How does a binder grip a surface that mixes exposed hydrophobic side chains with amides and charges? This site on the ribonuclease P protein component of Vibrio campbellii spans helix, strand and loop, and a partner has to cover its greasy parts without stranding polar groups away from water.

Target sequence: MNTYAFNRELRLLTPEHYQNVFQQAHRAGSPHFTIIARNNKLSHPRLGLAVPKKQIKTAVGRNRFKRLARESFRNNQHQLPNKDFVVIAKKSAQDLSNEELFKLFDKLWHRLSRPSRG

Starting nanobody (VHH): QVQLVESGGGMVQPGGSLRLSCAASGFTDITLSMSWVRRAPGKGPEWVSVILWFTGETSYADSVEGRFTISRDNAKNTLYLQMNSLKPEDTALYYCARLVLGDDGVRLYWGQGTQVTVSS

Predicted starting complex, target first:
Amino acid sequence: MNTYAFNRELRLLTPEHYQNVFQQAHRAGSPHFTIIARNNKLSHPRLGLAVPKKQIKTAVGRNRFKRLARESFRNNQHQLPNKDFVVIAKKSAQDLSNEELFKLFDKLWHRLSRPSRG
Amino acid sequence: QVQLVESGGGMVQPGGSLRLSCAASGFTDITLSMSWVRRAPGKGPEWVSVILWFTGETSYADSVEGRFTISRDNAKNTLYLQMNSLKPEDTALYYCARLVLGDDGVRLYWGQGTQVTVSS
């Protein structure tokens, strides 16, 4: 199996998966997007994406953000803890270059990789 | 001020149908999901259905799947629950709930509820 592939096992698939993550307090935010996380009981992380149409109005913009988020997750998947992550896009994410977005993702992934106390 | 107002409840015979509405106003934060939750007499809250606001994907409790349909009208900022094949055990106060991402984190808002009574 390709260890860097973004396959089905690495995706949040159901609304219940997303809802469970949304209700957690563990998060890292920025003006441009927020990542919410919940510990899972798997041997790998999972990713969900929330790119609201009211935030990024064009399909091209939403697909670009989703692609960049998936790429960042794929590249970090072996360093990420066994958590379910949801990335929530804000309007201003459209204003960032690919390089700026990747740097911000890396910062937030690192923040969310610290062990939970207790 | 944010507000959720449910409507459409009432009395109905077993096998009947009702359509609940939940009108939202005042929300400026990003909506993550909306849900229907019910509370039967003497019982705690029971999750009924959820819709993810960003994709429109839905999920249902086993007890209502196949009979209830959650939907939304984004232009009217309104959530719906179509309830078919109603049973006495569906009798409850039905609430809509809205989960949003604000500056200080995730917040959950509730309406005051609308009563559904299914009796023979």

The structures here are modeled, and every effect on binding is a prediction rather than a measurement. Numbering runs sequentially along each chain, with no antibody scheme. All mutations are in the binder, and each round is compared with the reference, the best design so far.

## Round 1: G105E and L108T

Problem: In the binder's CDR3, Gly105 only grazes target Arg27, and Leu108 has no consistent contact. What do G105E and L108T do?

Solution: The pair is predicted to be helpful and enters the reference. Glu105 rests against target Arg27, while Thr108 stays uninvolved. An acid beside arginine is a plausible gain, though neither mutation is tested alone.

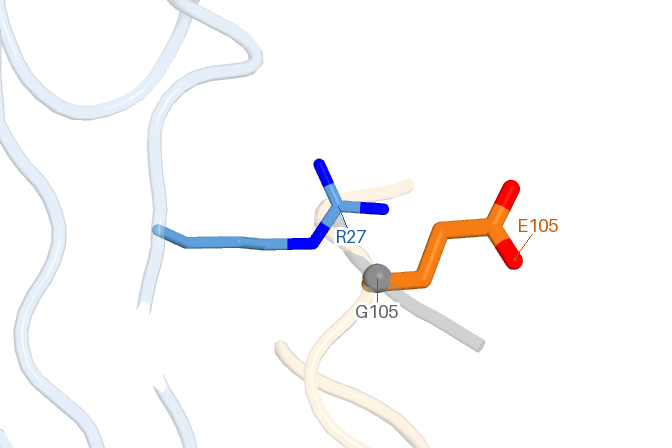
G105E beside target Arg27, with the old side chain gray, the new one orange and the target blue. Each close-up shows one of several predicted models, with close polar atoms joined by dashes; only those that persist from model to model count as bonds in the text.

## Round 2: I30Y and F54Y

Problem: Ile30 in CDR1 touches target Gln55 and Ile88, while Phe54 in CDR2 meets target Tyr18, Phe22 and Ala50. How do I30Y and F54Y fare?

Solution: They are predicted to weaken binding greatly. No reliable pose emerges, so explanations are tentative, but a hydroxyl at 54 may be costly in hydrophobic surroundings.

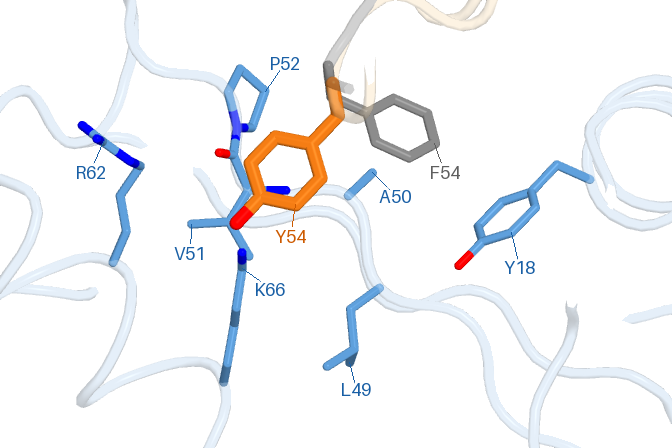
F54Y overlaid on the reference pose, near target Tyr18, Leu49 and Ala50.

## Round 3: L52W, E57L and L99D

Problem: The binder's Leu52 sits against target Pro15 and Tyr18, its Glu57 brushes that proline, and its Leu99 covers target Phe22. What follows from L52W, E57L and L99D?

Solution: The variant scores far below the reference, and its placement is uncertain. Burying a charge against phenylalanine could be responsible, as could the bulk of tryptophan.

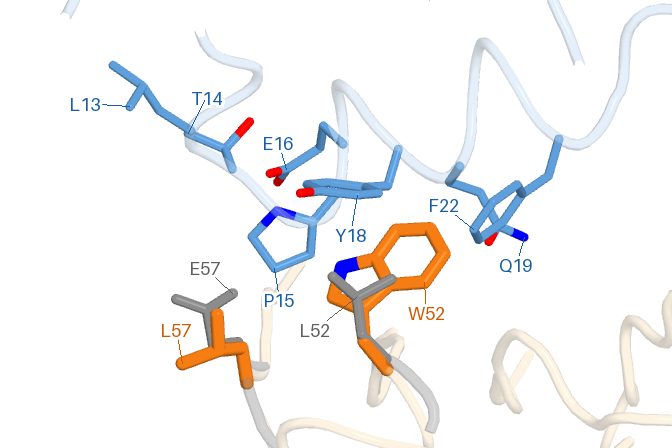
L52W and E57L overlaid on the reference pose, near target Pro15 and Tyr18.

## Round 4: V50L and L52F

Problem: In CDR2, Val50 contacts target Gln19, and Leu52 meets Pro15 and Tyr18 of the same target helix. What about V50L with L52F?

Solution: This pair is predicted to be strongly deleterious, leaving no dependable contacts to inspect. Both side chains stay hydrophobic but grow, which suggests limited room against the helix.

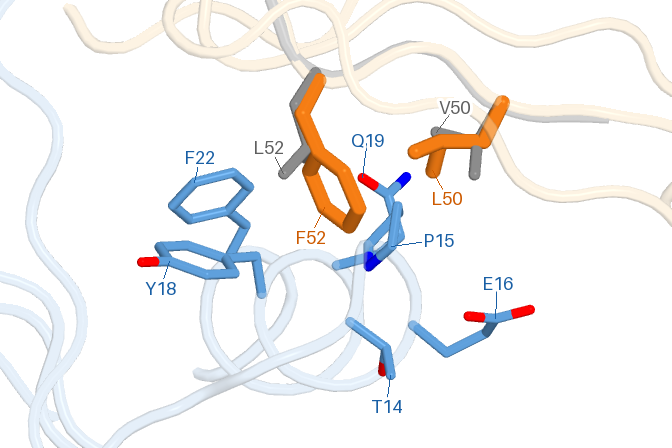
V50L and L52F overlaid on the reference pose, near target Pro15, Tyr18 and Gln19.

## Round 5: L32F, L52I and S59K

Problem: The binder's Leu32 lies against target Phe22 and Ile88, and its Leu52 against target Pro15 and Tyr18. Its Ser59 touches that proline and hydrogen-bonds to target Glu16. How do L32F, L52I and S59K compare?

Solution: Together they are predicted to be harmful. The binding geometry is unresolved, but lysine may forfeit serine's short-range hydrogen bond, and either leucine replacement may fit less closely.

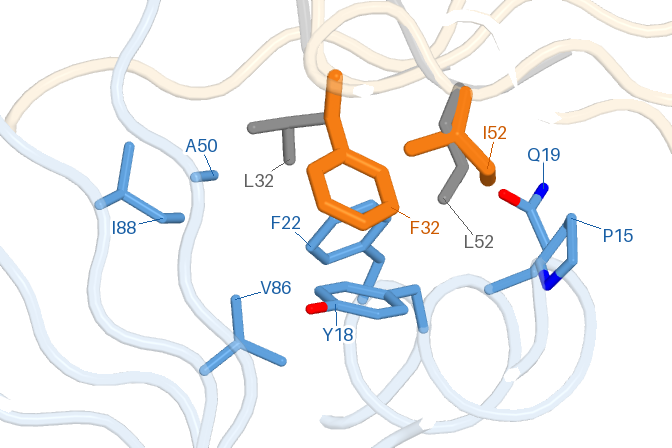
L32F and L52I overlaid on the reference pose, near target Tyr18, Phe22 and Ile88.

## Round 6: I30P and S35T

Problem: In CDR1, Ile30 leans on target Gln55 and Ile88, and Ser35 just reaches target Gln19. What happens with I30P and S35T?

Solution: The design scores below the reference and cannot be placed with confidence. Proline restricts the backbone and removes its amide hydrogen, so it may reshape the loop.

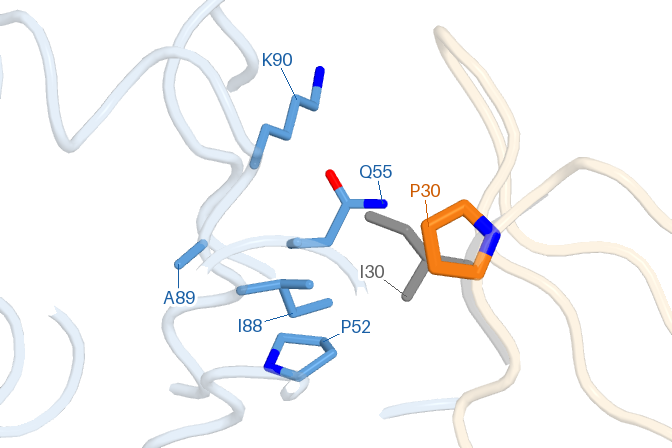
I30P overlaid on the reference pose, near target Gln55 and Ile88.

## Round 7: D104N and E105L

Problem: The binder's Asp104 forms a salt bridge with target Lys90, a hydrogen bond to target Thr34 and a backbone hydrogen bond to target Arg27, and touches target Gly29. Its neighbor Glu105 rests on the same arginine. What do D104N and E105L change?

Solution: Binding is predicted to weaken sharply, with no trustworthy pose. Removing both negative charges probably costs attraction to this basic patch.

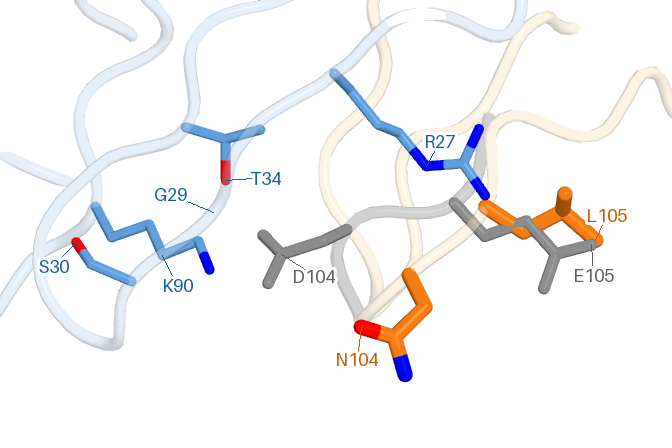
D104N and E105L overlaid on the reference pose, near target Arg27, Thr34 and Lys90.

## Round 8: L32T, V50L and D104E

Problem: The binder's Leu32 covers target Phe22 and Ile88, its Val50 meets target Gln19, and its Asp104 pairs with target Lys90. Where do L32T, V50L and D104E land?

Solution: They score far below the reference, and the new contacts are unclear. Glutamate keeps the charge but may overreach its partners, while threonine offers less hydrophobic surface than leucine.

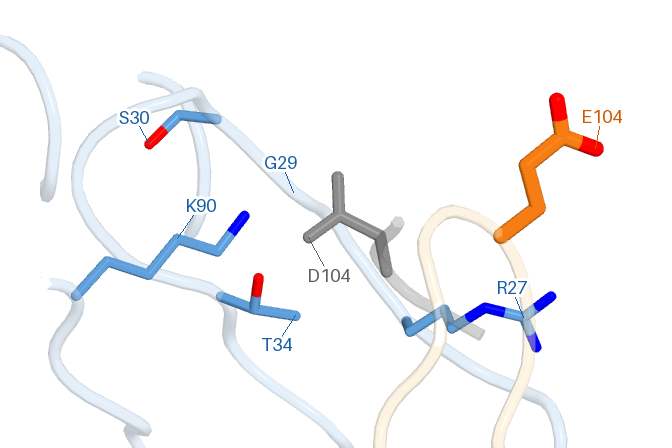
D104E overlaid on the reference pose, near target Arg27, Thr34 and Lys90.

## Round 9: L32F, F54L and D104H

Problem: The binder's Leu32 and Phe54 share target Phe22, while its Asp104 bonds to target Thr34 and Lys90. What is the effect of L32F, F54L and D104H?

Solution: The trio is predicted to be very harmful and yields no settled pose. Swapping leucine and phenylalanine preserves composition but probably not fit, and histidine cannot supply aspartate's negative charge.

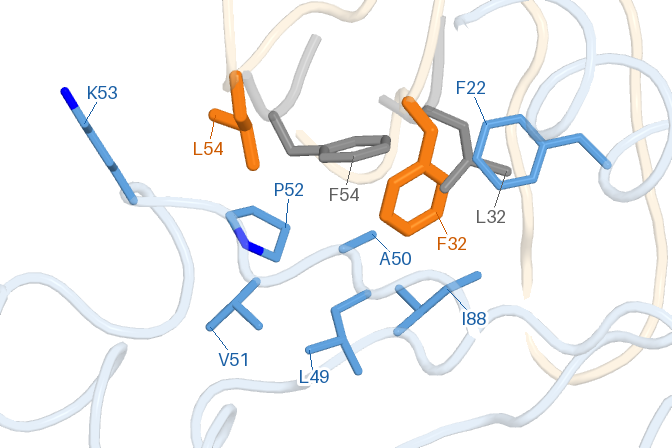
F54L and L32F overlaid on the reference pose, near target Phe22, Ala50 and Ile88.

## Round 10: L32Y and D104Y

Problem: The binder's Leu32 contacts target Phe22 and Ile88, and its Asp104 engages target Arg27, Gly29, Thr34 and Lys90. How does the site respond to L32Y and D104Y?

Solution: Predicted binding is much weaker, and the arrangement is uncertain. Either ring could crowd its neighbors, and tyrosine cannot reproduce the salt bridge.

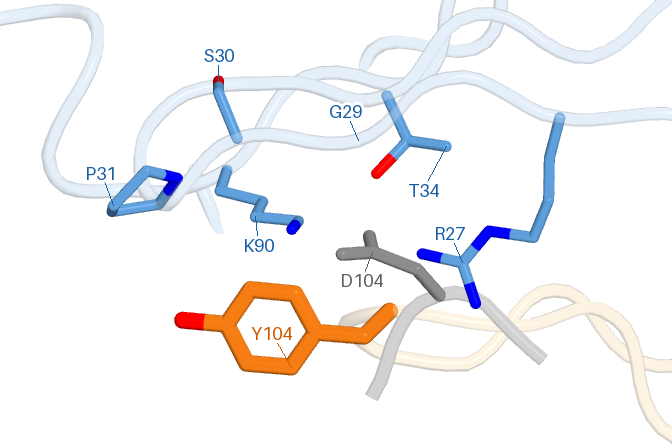
D104Y near target Arg27, Thr34 and Lys90.

## Round 11: L101Q and D104H

Problem: In CDR3, Leu101 lies on target strand residues Thr34 and Ile88, and Asp104 pairs with target Lys90. What comes of L101Q and D104H?

Solution: The combination is predicted to be deleterious. Without a reliable pose, lost hydrophobic cover and a lost charge pair remain reasonable guesses.

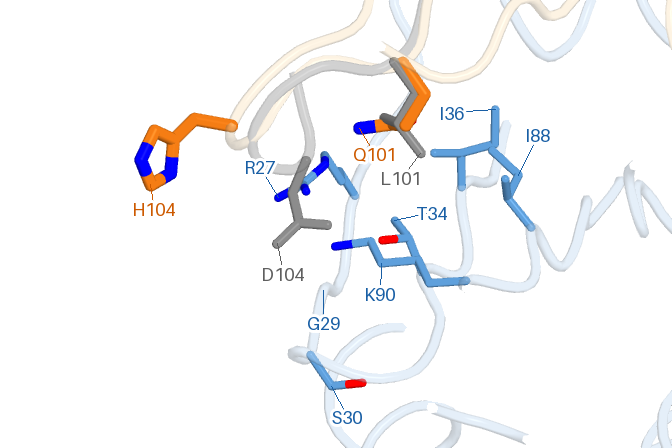
L101Q and D104H near target Thr34, Ile88 and Lys90.

## Round 12: F54W and L99E

Problem: The binder's Phe54 nestles against target Tyr18, Phe22 and Ala50, and its Leu99 also touches target Phe22. How do F54W and L99E perform?

Solution: They are predicted to weaken binding substantially, and the binder's position is poorly defined. As in round 3, an acid at 99 may sit badly against the target's ring, and tryptophan may be too large at 54.

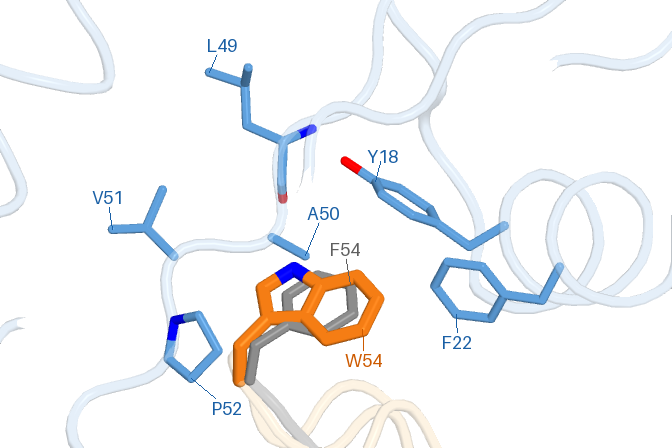
F54W overlaid on the reference pose, near target Tyr18, Phe22 and Ala50.

## Round 13: E57S and L101F

Problem: The binder's Glu57 skims target Pro15, and its Leu101 covers target Thr34 and Ile88. What do E57S and L101F bring?

Solution: This variant scores below the reference, with no dependable geometry. A flat, rigid ring may match the strand surface less well than leucine, although E57S could contribute.

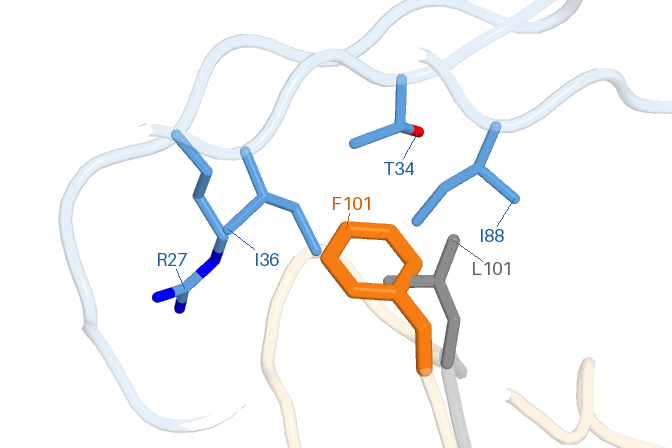
L101F overlaid on the reference pose, near target Thr34, Ile36 and Ile88.

## Round 14: L52I and L101Y

Problem: The binder's Leu52 touches target Pro15 and Tyr18, and its Leu101 target Thr34 and Ile88. What about L52I with L101Y?

Solution: The pair is predicted to be highly deleterious, and its contacts cannot be read reliably. Every replacement of either leucine has come in a losing variant, hinting that shape matters alongside hydrophobicity.

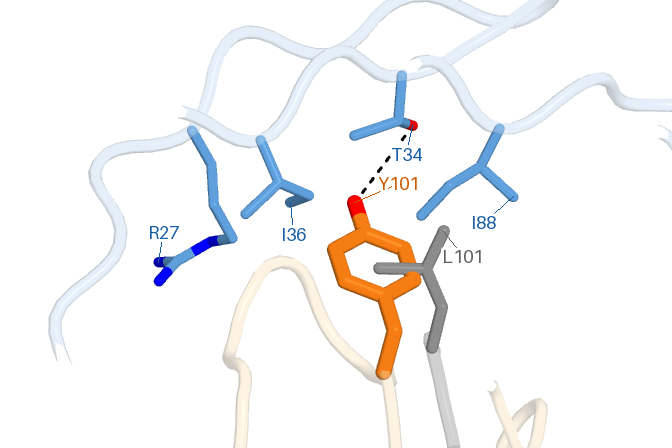
L101Y near target Thr34, Ile36 and Ile88.

## Round 15: T58V and L99Y

Problem: The binder's Thr58 lightly contacts target Pro15, and its Leu99 rests on target Phe22. How do T58V and L99Y fare?

Solution: They are predicted to strengthen binding greatly, and the variant replaces the round 1 reference. Tyr99 spans target Gln19, Phe22 and Gln23, while Val58 remains peripheral. The binder's Ser33 and Val106 also gain contact with target Phe22, and its Glu105 forms a salt bridge with target Arg27. Tyrosine is the likelier contributor, since a ring with a polar tip suits a phenylalanine flanked by amides, but this round does not isolate it.

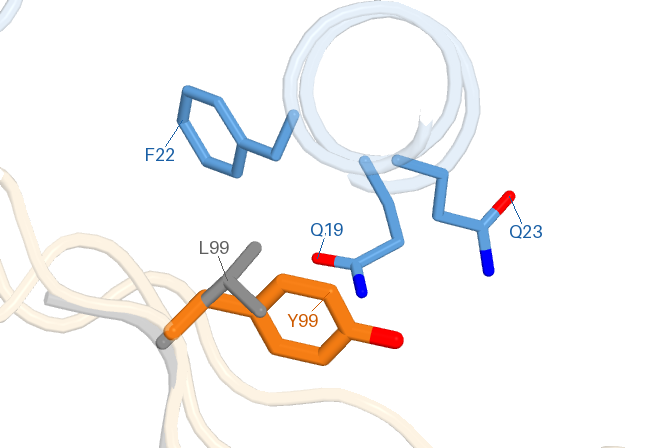
L99Y near target Gln19, Phe22 and Gln23.

## Round 16: E57M and V58T

Problem: In CDR2, Glu57 grazes target Leu13 and Pro15, and Val58 just reaches that proline. What happens with E57M and the reversal V58T?

Solution: The result scores far below the reference. Met57 settles on target Pro15 and Thr58 only brushes it, but the binder's Val50 loses contact with target Gln19, as does its Tyr99 with target Phe22. The local gain may come with poorer seating along the helix.

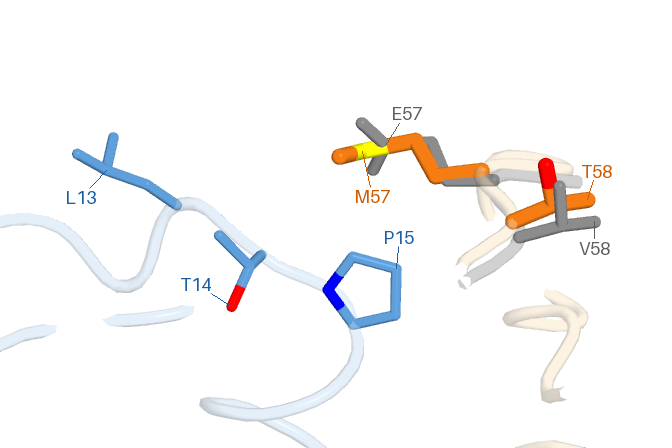
E57M and V58T near target Leu13, Thr14 and Pro15.

## Round 17: W53D, E57M and V58T

Problem: The binder's Trp53 has no consistent target contact, while its Glu57 and Val58 skim target Pro15. What if W53D accompanies E57M and V58T?

Solution: The trio is predicted to be beneficial and is carried into the reference. Met57 again lies on target Pro15, and the binder's Phe54 gains contact with target Leu49. Only W53D separates this variant from round 16, so it accounts for the turnaround in this background. Asp53 has no consistent contact either, so its own contacts offer no explanation, and an indirect effect on CDR2's shape is one possibility.

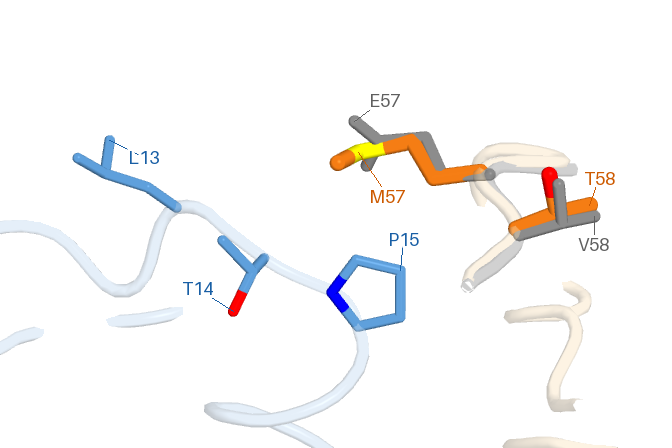
E57M and V58T beside target Leu13, Thr14 and Pro15.

## Round 18: S33H and F54I

Problem: The binder's Ser33 hydrogen-bonds to target Gln19 and touches target Phe22. Its Phe54 meets target Tyr18, Phe22, Leu49 and Ala50. What do S33H and F54I do?

Solution: They are predicted to be severely harmful, with no convincing pose. Histidine may not fit where serine does, and isoleucine probably cannot match the ring's reach.

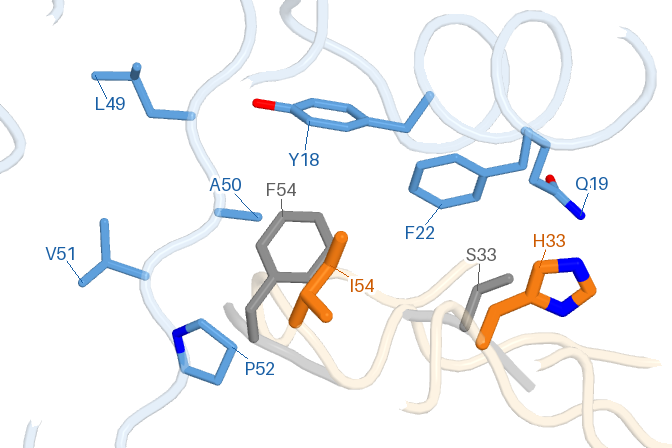
F54I and S33H near target Tyr18, Gln19, Phe22 and Leu49.

## What this target wants

The best design comes from round 17 and scores far above the start, with a confidently modeled interface. It carries W53D, E57M, L99Y, G105E and L108T.

Final sequence: QVQLVESGGGMVQPGGSLRLSCAASGFTDITLSMSWVRRAPGKGPEWVSVILDFTGMTSYADSVEGRFTISRDNAKNTLYLQMNSLKPEDTALYYCARYVLGDDEVRTYWGQGTQVTVSS

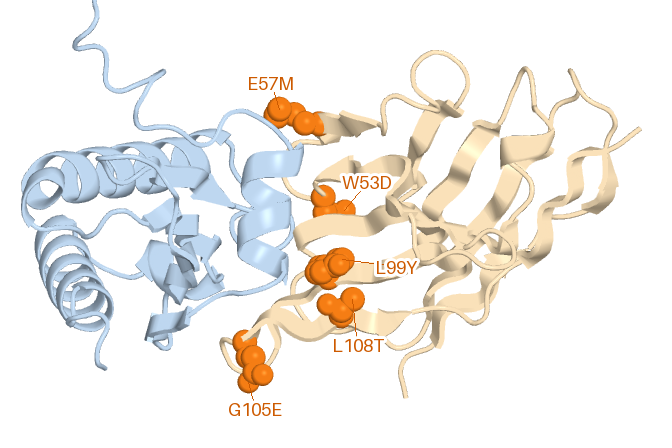
The whole final complex, with the target pale blue, the binder pale orange and side chains that differ from the start as orange spheres.

The predictions favor a closely fitted hydrophobic center. The binder's Leu32, Phe54, Tyr99 and Val106 gather around target Phe22, while its Ile30 and Leu101 add aliphatic cover over target Ile88. Along the helix, the binder's Leu52 and Met57 rest on target Pro15, and its small Ser33 and Ser59 hydrogen-bond to target Gln19 and Glu16, respectively.

At the basic patch they favor acids, with binder Asp104 facing target Lys90 and binder Glu105 facing target Arg27. Context also counts: the binder's Met57 and Thr58 are favored with Asp53 nearby, but not with Trp53.

The predictions disfavor variants with acids at binder position 99, extra bulk at 33 or 50, reshaped side chains at 30, 32, 52, 54 or 101, or any tested substitute for Asp104. Because these mutations come in groups, the warnings are firmer for the combinations than for any single residue.